Nanobody mutations against toxin CcdB

A proline set in a strand, among leucine and valine side chains, marked the site studied on toxin CcdB from Sphingomonadaceae. Loops bearing more prolines and a few charged residues lay around it. All structures and binding effects here were model predictions, and experiments might disagree.

Target sequence: MPQFDVHRLARSSGLVVDCQSDLLSHIDSRFVVPLVRRGEAPPPARRLNPSFTIEGEEYVMLTQTAAAVRRSELGPVVGSMAHRSLDITSAIDVLIGGV

Starting nanobody (VHH): QVQLQESGGGLVQAGGSLRLSCAASGRSFIIKMMGWFRQAPGKEREFVATIFWGSGETYYTDSVKGRFTISRDNAKNTVYLQMNSLKPDDTAVYYCAAIVLEISSSGSPFLAFYWGQGTQVTVSS

Co-folded model of the target and the binder:
Amino acid sequence: MPQFDVHRLARSSGLVVDCQSDLLSHIDSRFVVPLVRRGEAPPPARRLNPSFTIEGEEYVMLTQTAAAVRRSELGPVVGSMAHRSLDITSAIDVLIGGV
Amino acid sequence: QVQLQESGGGLVQAGGSLRLSCAASGRSFIIKMMGWFRQAPGKEREFVATIFWGSGETYYTDSVKGRFTISRDNAKNTVYLQMNSLKPDDTAVYYCAAIVLEISSSGSPFLAFYWGQGTQVTVSS
Repeated sequence: MPQFDVHRLARSSGLVVDCQSDLLSHIDSRFVVPLVRRGEAPPPARRLNPSFTIEGEEYVMLTQTAAAVRRSELGPVVGSMAHRSLDITSAIDVLIGGV
Repeated sequence: QVQLQESGGGLVQAGGSLRLSCAASGRSFIIKMMGWFRQAPGKEREFVATIFWGSGETYYTDSVKGRFTISRDNAKNTVYLQMNSLKPDDTAVYYCAAIVLEISSSGSPFLAFYWGQGTQVTVSS
């Protein structure tokens, strides 16, 4: 599973971005962050909640809701945010580093 | 599965108050975030207020700041929206929403997004 692929959830109607490093793909868990449509998101905090266009719709990354899930809980890939990797890793750094 | 049940909607005069409740129920889940959204006739659903469950941090849309307060009861998995100084423009169906981490019957953690059925709030002038 490539890092920064966007998946539909297997058991729910949501999207997540898979932030797990490719070097850790042997582990059965994936570190994922929910993506919510802009109109259904709280006001985004700068750097912490970047936005992306996925299938023509704008989504906000809700970094505060990050979780680890089993690989089998990730549904079909609907896109890749690898081209936005620095924005994603910066958001996670803000969450865990506080700056 | 987790279910969201809203209550507390109704008809109220302008300047009045209502308190909405939304209880999350189900097996083996942890709430990440709960919030309130509303949809007026002919309009898109819009964000009202949210609370991140871990930190207790709250966010509001500008039009409700100072009038609405979101709060939670961790023990009851319930979020509340206290709505004061209500205006006719607040008339809408109010929806509860949640992002939860669940544990399946096989012990597998997964994320799920839930919406309630909505509760009508009508503010008359």

Numbering ran sequentially along each chain, without an antibody scheme. Every mutation was in the nanobody, and each candidate was compared with the baseline, the best design up to that point.

F113->M, in CDR3, scored far below the starting baseline. The phenylalanine had rested against target L9, G14 and P34, with a backbone hydrogen bond to S12. Methionine only grazed S12, and the salt bridge from nanobody R45 to target E40 also disappeared. A flexible chain seemed a poor substitute for a flat ring on this nonpolar surface.

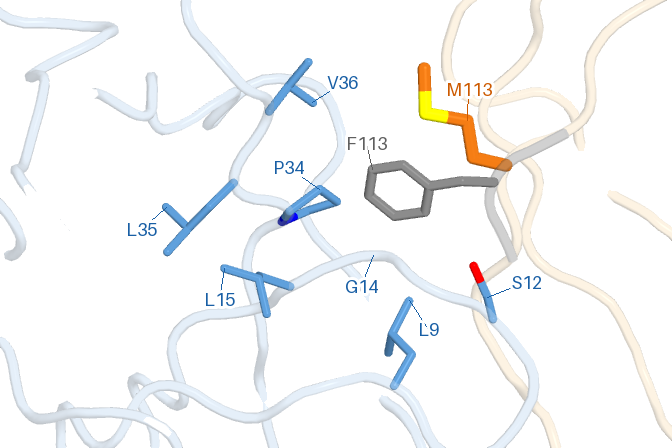
F113->M near target L9, S12, G14 and P34, with the old side chain in gray, the new one in orange and target residues in blue. The close-ups each come from a single predicted structure, whose polar contacts are dashed; the discussion ignores those that don't recur across predictions.

With L111->W, also in CDR3, the modelled interaction became much weaker. Leucine had nestled among target L9, P34, A67 and V69, whereas tryptophan could not be placed reliably. Its double ring may have been too large, though the uncertain placement left that unresolved.

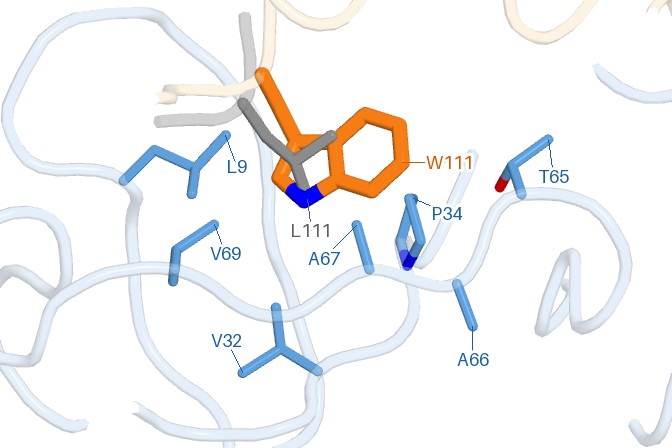
L111->W near target L9, P34, A67 and V69.

I99->W was far inferior by the score. This CDR3 isoleucine had leaned on target P34, and tryptophan reached L9 and V36 as well. However, nanobody F113 lost its hold on target L9 and G14, and the R45 salt bridge went too. The added bulk probably displaced a useful neighbor.

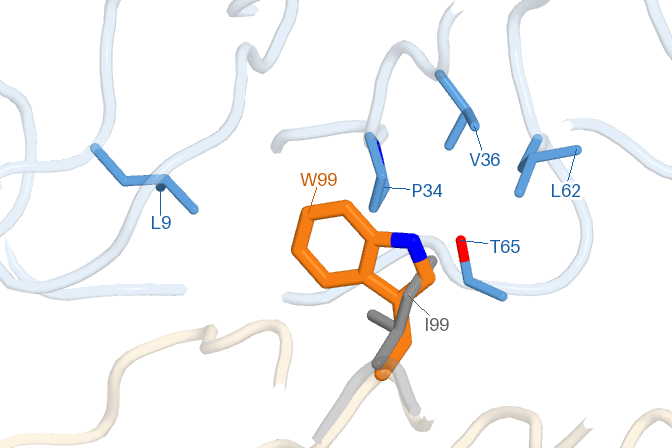
I99->W near target L9, P34 and V36.

P109->Y scored about level with the baseline and was not kept. The CDR3 proline had only skimmed target A68, V69, R70 and E73. Tyrosine made a backbone-to-backbone hydrogen bond with R70, and nanobody S108 gained contact with target E73, without any net benefit.

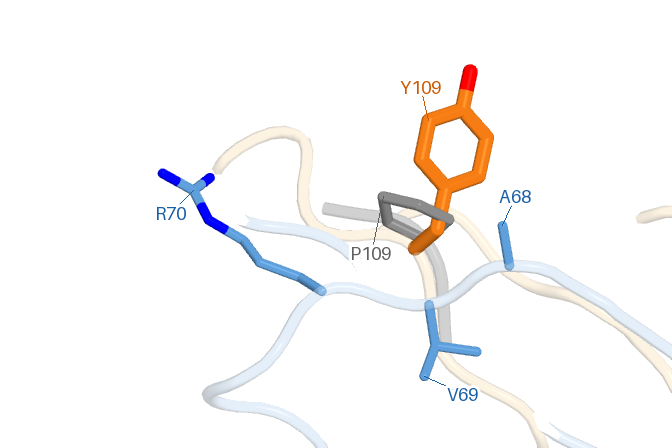
P109->Y beside target A68, V69 and R70.

In CDR1, K32->R weakened the modelled interaction greatly. Arginine, like lysine, lay against target T65 and hydrogen-bonded to the backbone of A66. The only contact lost was between nanobody L111 and target L9, which hardly explained so large a drop.

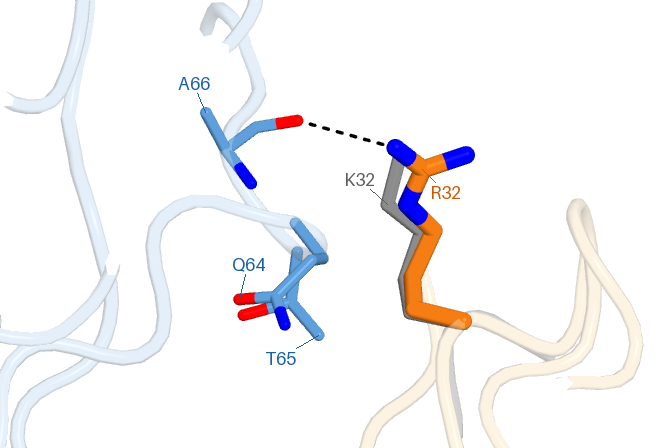
K32->R beside target Q64, T65 and A66.

The CDR2 candidate F52->W scored far below the baseline. Phenylalanine had covered target Q64 and T65; tryptophan kept these and added P42 and L62, while the salt bridge from nanobody R45 to target E40 was lost. The larger ring may have shifted how the nanobody sat.

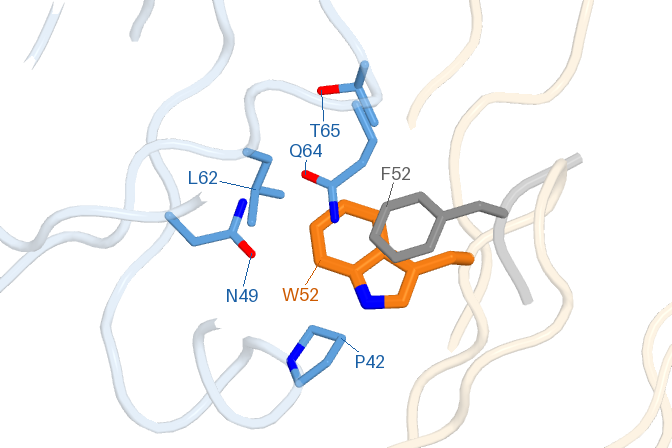
F52->W near target P42, L62, Q64 and T65.

S104->D, in CDR3, was superior by the score and became the baseline. Serine had scarcely reached target R11, but aspartate formed a salt bridge with it. That pairing plausibly outweighed the like charge of target E73 nearby. Elsewhere, nanobody F52 gained contact with target P42, while S108 stopped packing against target R70, and L111 against target V69.

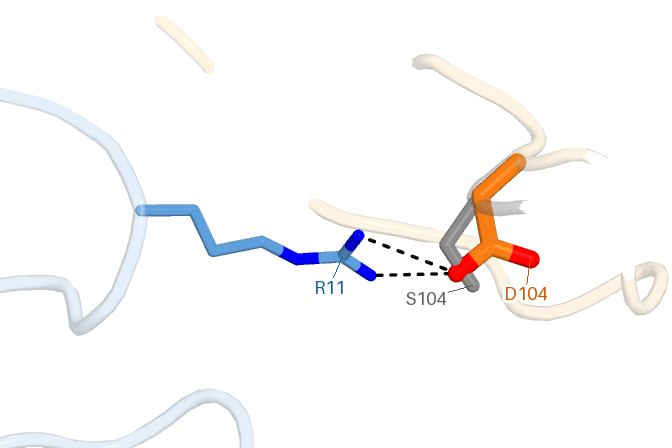
S104->D beside target R11.

On the baseline now carrying D104, I99->F made the modelled interaction much weaker. The ring touched target P34, as isoleucine had. Nanobody L111 gained target V69 and a backbone hydrogen bond to S12 but left L9 and P34, and nanobody L101 left target A67. As with tryptophan, an aromatic residue here appeared to crowd the rest of CDR3.

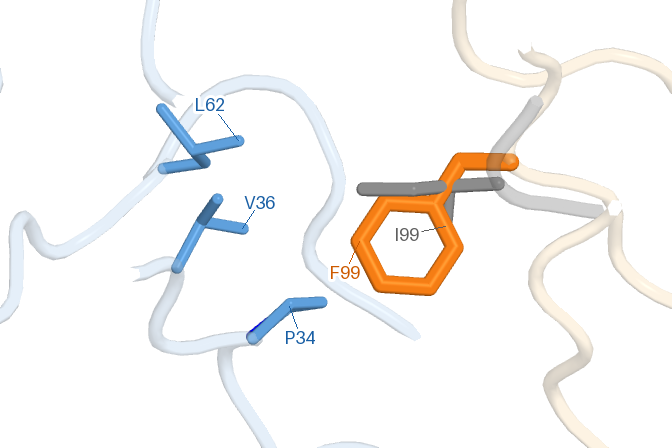
I99->F near target P34, V36 and L62.

A score far below the baseline followed F52->S. Phenylalanine had spanned target P42, Q64 and T65, and serine kept no lasting contact. Nanobody M33 moved from target L62 to Q64 and T65, apparently without compensating. Together with the tryptophan result, this suggested a space sized for a single ring.

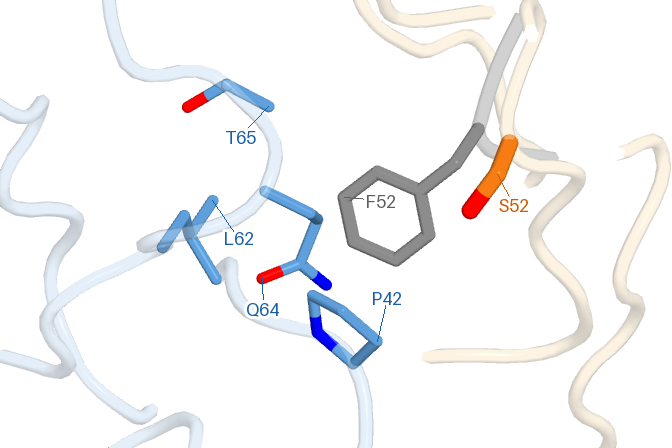
F52->S near target P42, L62, Q64 and T65.

F113->Y was inferior by the score. Tyrosine retained target L9, G14 and the backbone bond to S12, exchanged P34 for V36, and hydrogen-bonded to the backbone of L15 and L35. Those bonds perhaps failed to repay the cost of burying a hydroxyl. Both methionine and tyrosine had given up P34, hinting that this contact mattered.

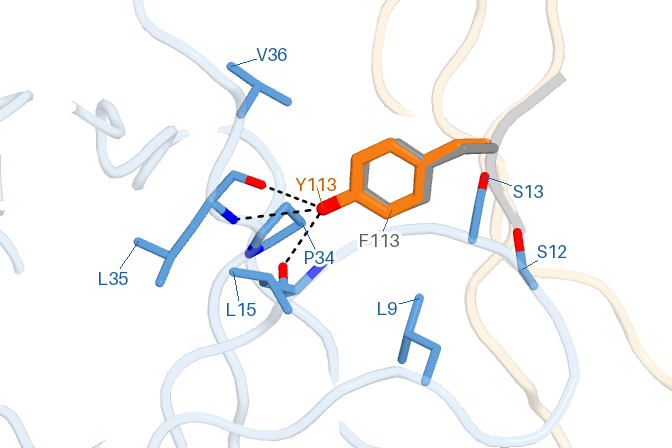
F113->Y near target L9, S12, L15, P34, L35 and V36.

The modelled interaction weakened with I99->V. One carbon shorter than isoleucine, valine only brushed target P34 and T65, and nanobody F113 lost its backbone hydrogen bond to target S12. Since larger residues had also scored lower, isoleucine seemed to reach the proline without crowding its neighbors.

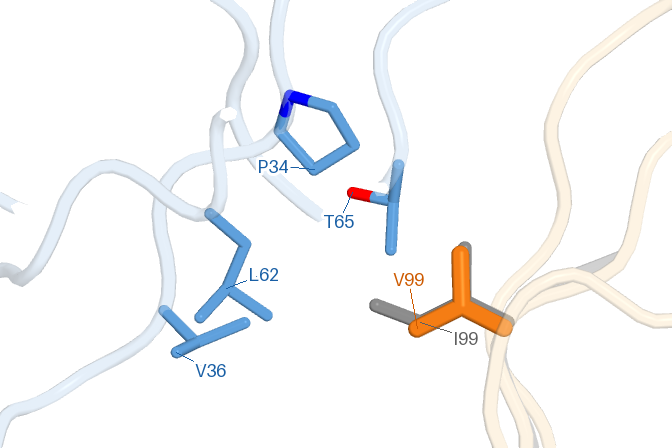
I99->V near target P34 and T65.

D104->Y scored far below the baseline. The salt bridge to target R11 gave way to a glancing contact, and nanobody S108 lost a hydrogen bond to target R70. Neither serine nor tyrosine had engaged R11 well, which pointed to negative charge as the useful feature.

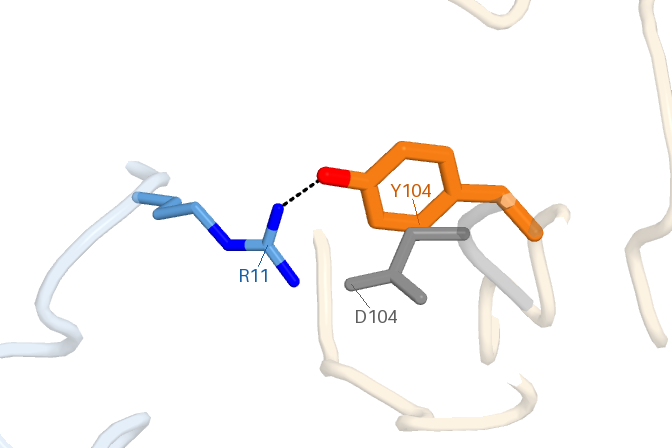
D104->Y beside target R11.

A112->T, in CDR3, was inferior to the baseline by the score. Both residues made only marginal contact with target S12. The changes lay elsewhere: nanobody L111 traded target L9 and P34 for V69, nanobody M33 left target L62, and nanobody S108 packed against target R70. The branched threonine may have altered the shape of the loop.

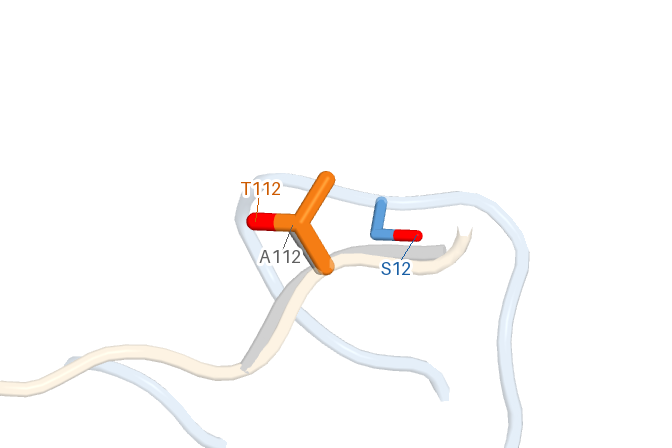
A112->T beside target S12.

For F110->D, in CDR3, the modelled interaction was much weaker. Phenylalanine had lain against target R11 and E73, whereas aspartate kept only E73, bringing like charges together. Nanobody D104 lost its salt bridge to R11, and nanobody L111 shifted from target L9 to V69. Repulsion and the missing ring probably both contributed.

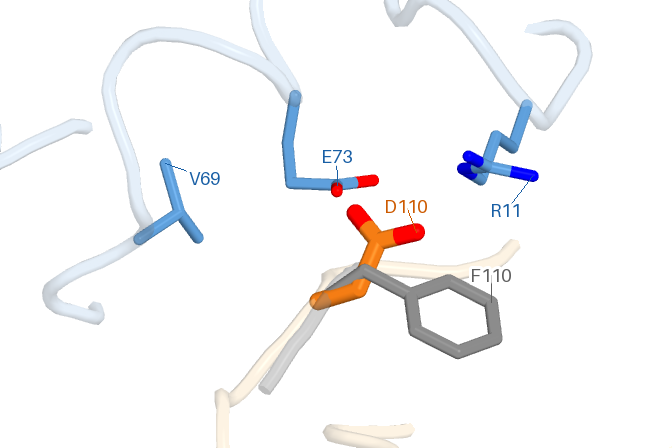
F110->D near target R11, V69 and E73.

F110->W left the score essentially unchanged, so phenylalanine stayed. Tryptophan also lay against target R11 and E73, suggesting that either aromatic face could serve. Nanobody L111 lost target L9 and P34, and took over the backbone hydrogen bond to target S12 from F113.

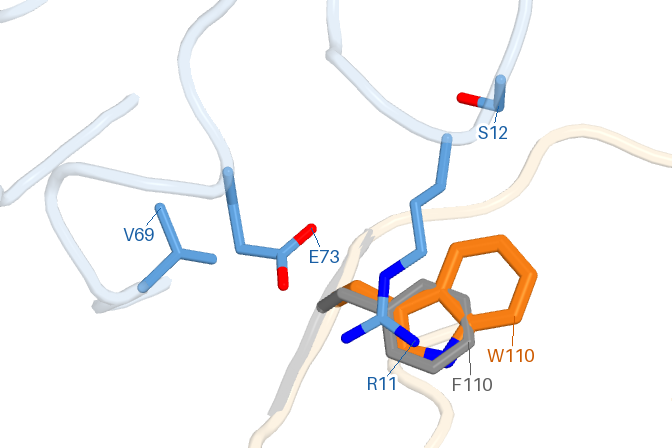
F110->W near target R11, S12, V69 and E73.

L111->F scored above the baseline and was carried forward. Leucine had been touching target L9, P34 and A67. Phenylalanine kept these, added V32 and V69, and made the backbone hydrogen bond to S12 in place of nanobody F113. Nanobody I99 lost contact with target P34, and F47 with target A41. A single ring seemed to fill this hydrophobic hollow more fully than leucine, while avoiding the bulk of tryptophan.

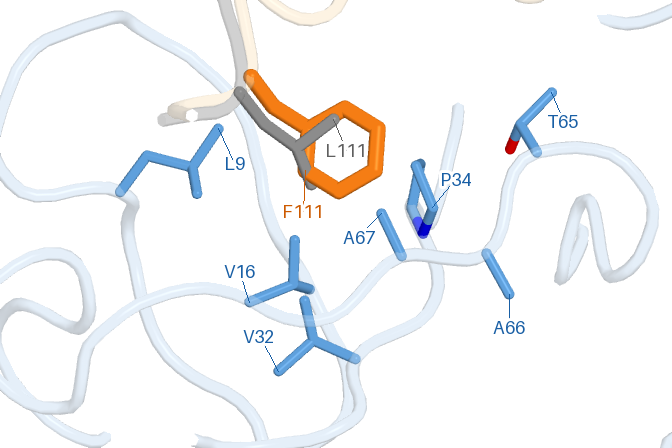
L111->F near target L9, V32, P34 and A67.

The best design overall was S104->D/L111->F. It scored far above the starting nanobody, and its interface was predicted with confidence.

Final sequence: QVQLQESGGGLVQAGGSLRLSCAASGRSFIIKMMGWFRQAPGKEREFVATIFWGSGETYYTDSVKGRFTISRDNAKNTVYLQMNSLKPDDTAVYYCAAIVLEIDSSGSPFFAFYWGQGTQVTVSS

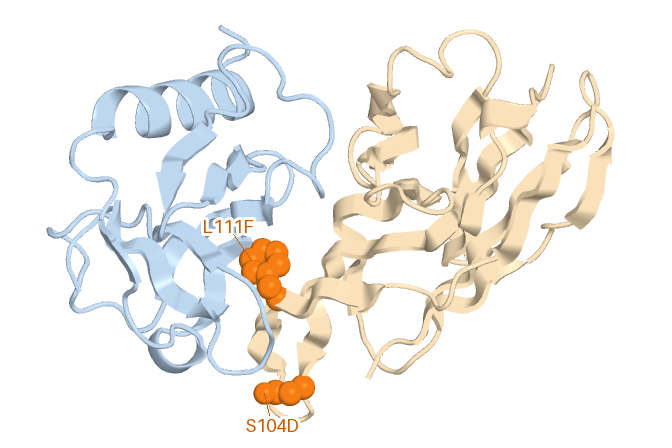
The final complex, with the target in pale blue, the nanobody in pale orange and the side chains at 104 and 111 as orange spheres.

For this target, the predictions favored closely fitted nonpolar side chains on the patch formed by L9, V32, P34, A67 and V69. Phenylalanine did best at nanobody positions 111 and 113, with isoleucine at 99 and alanine at 112 as their preferred neighbors. At the charged edge, the predictions favored aspartate at nanobody 104 to pair with target R11, and an aromatic residue at 110 against target R11 and E73. Along target Q64 to A66, they preferred nanobody K32 and F52. The framework also contributed contacts, with F37 and W115 on target E40 and F47 on target P42 and P43, although these positions were never varied.

The predictions disfavored tryptophan at nanobody 52, 99 or 111, phenylalanine at 99, smaller residues at 52 or 99, and negative charge at 110 beside target E73. Even conservative changes, such as arginine at 32, threonine at 112 and tyrosine at 113, scored lower. Extra contacts at one position were often a poor trade when others nearby were lost.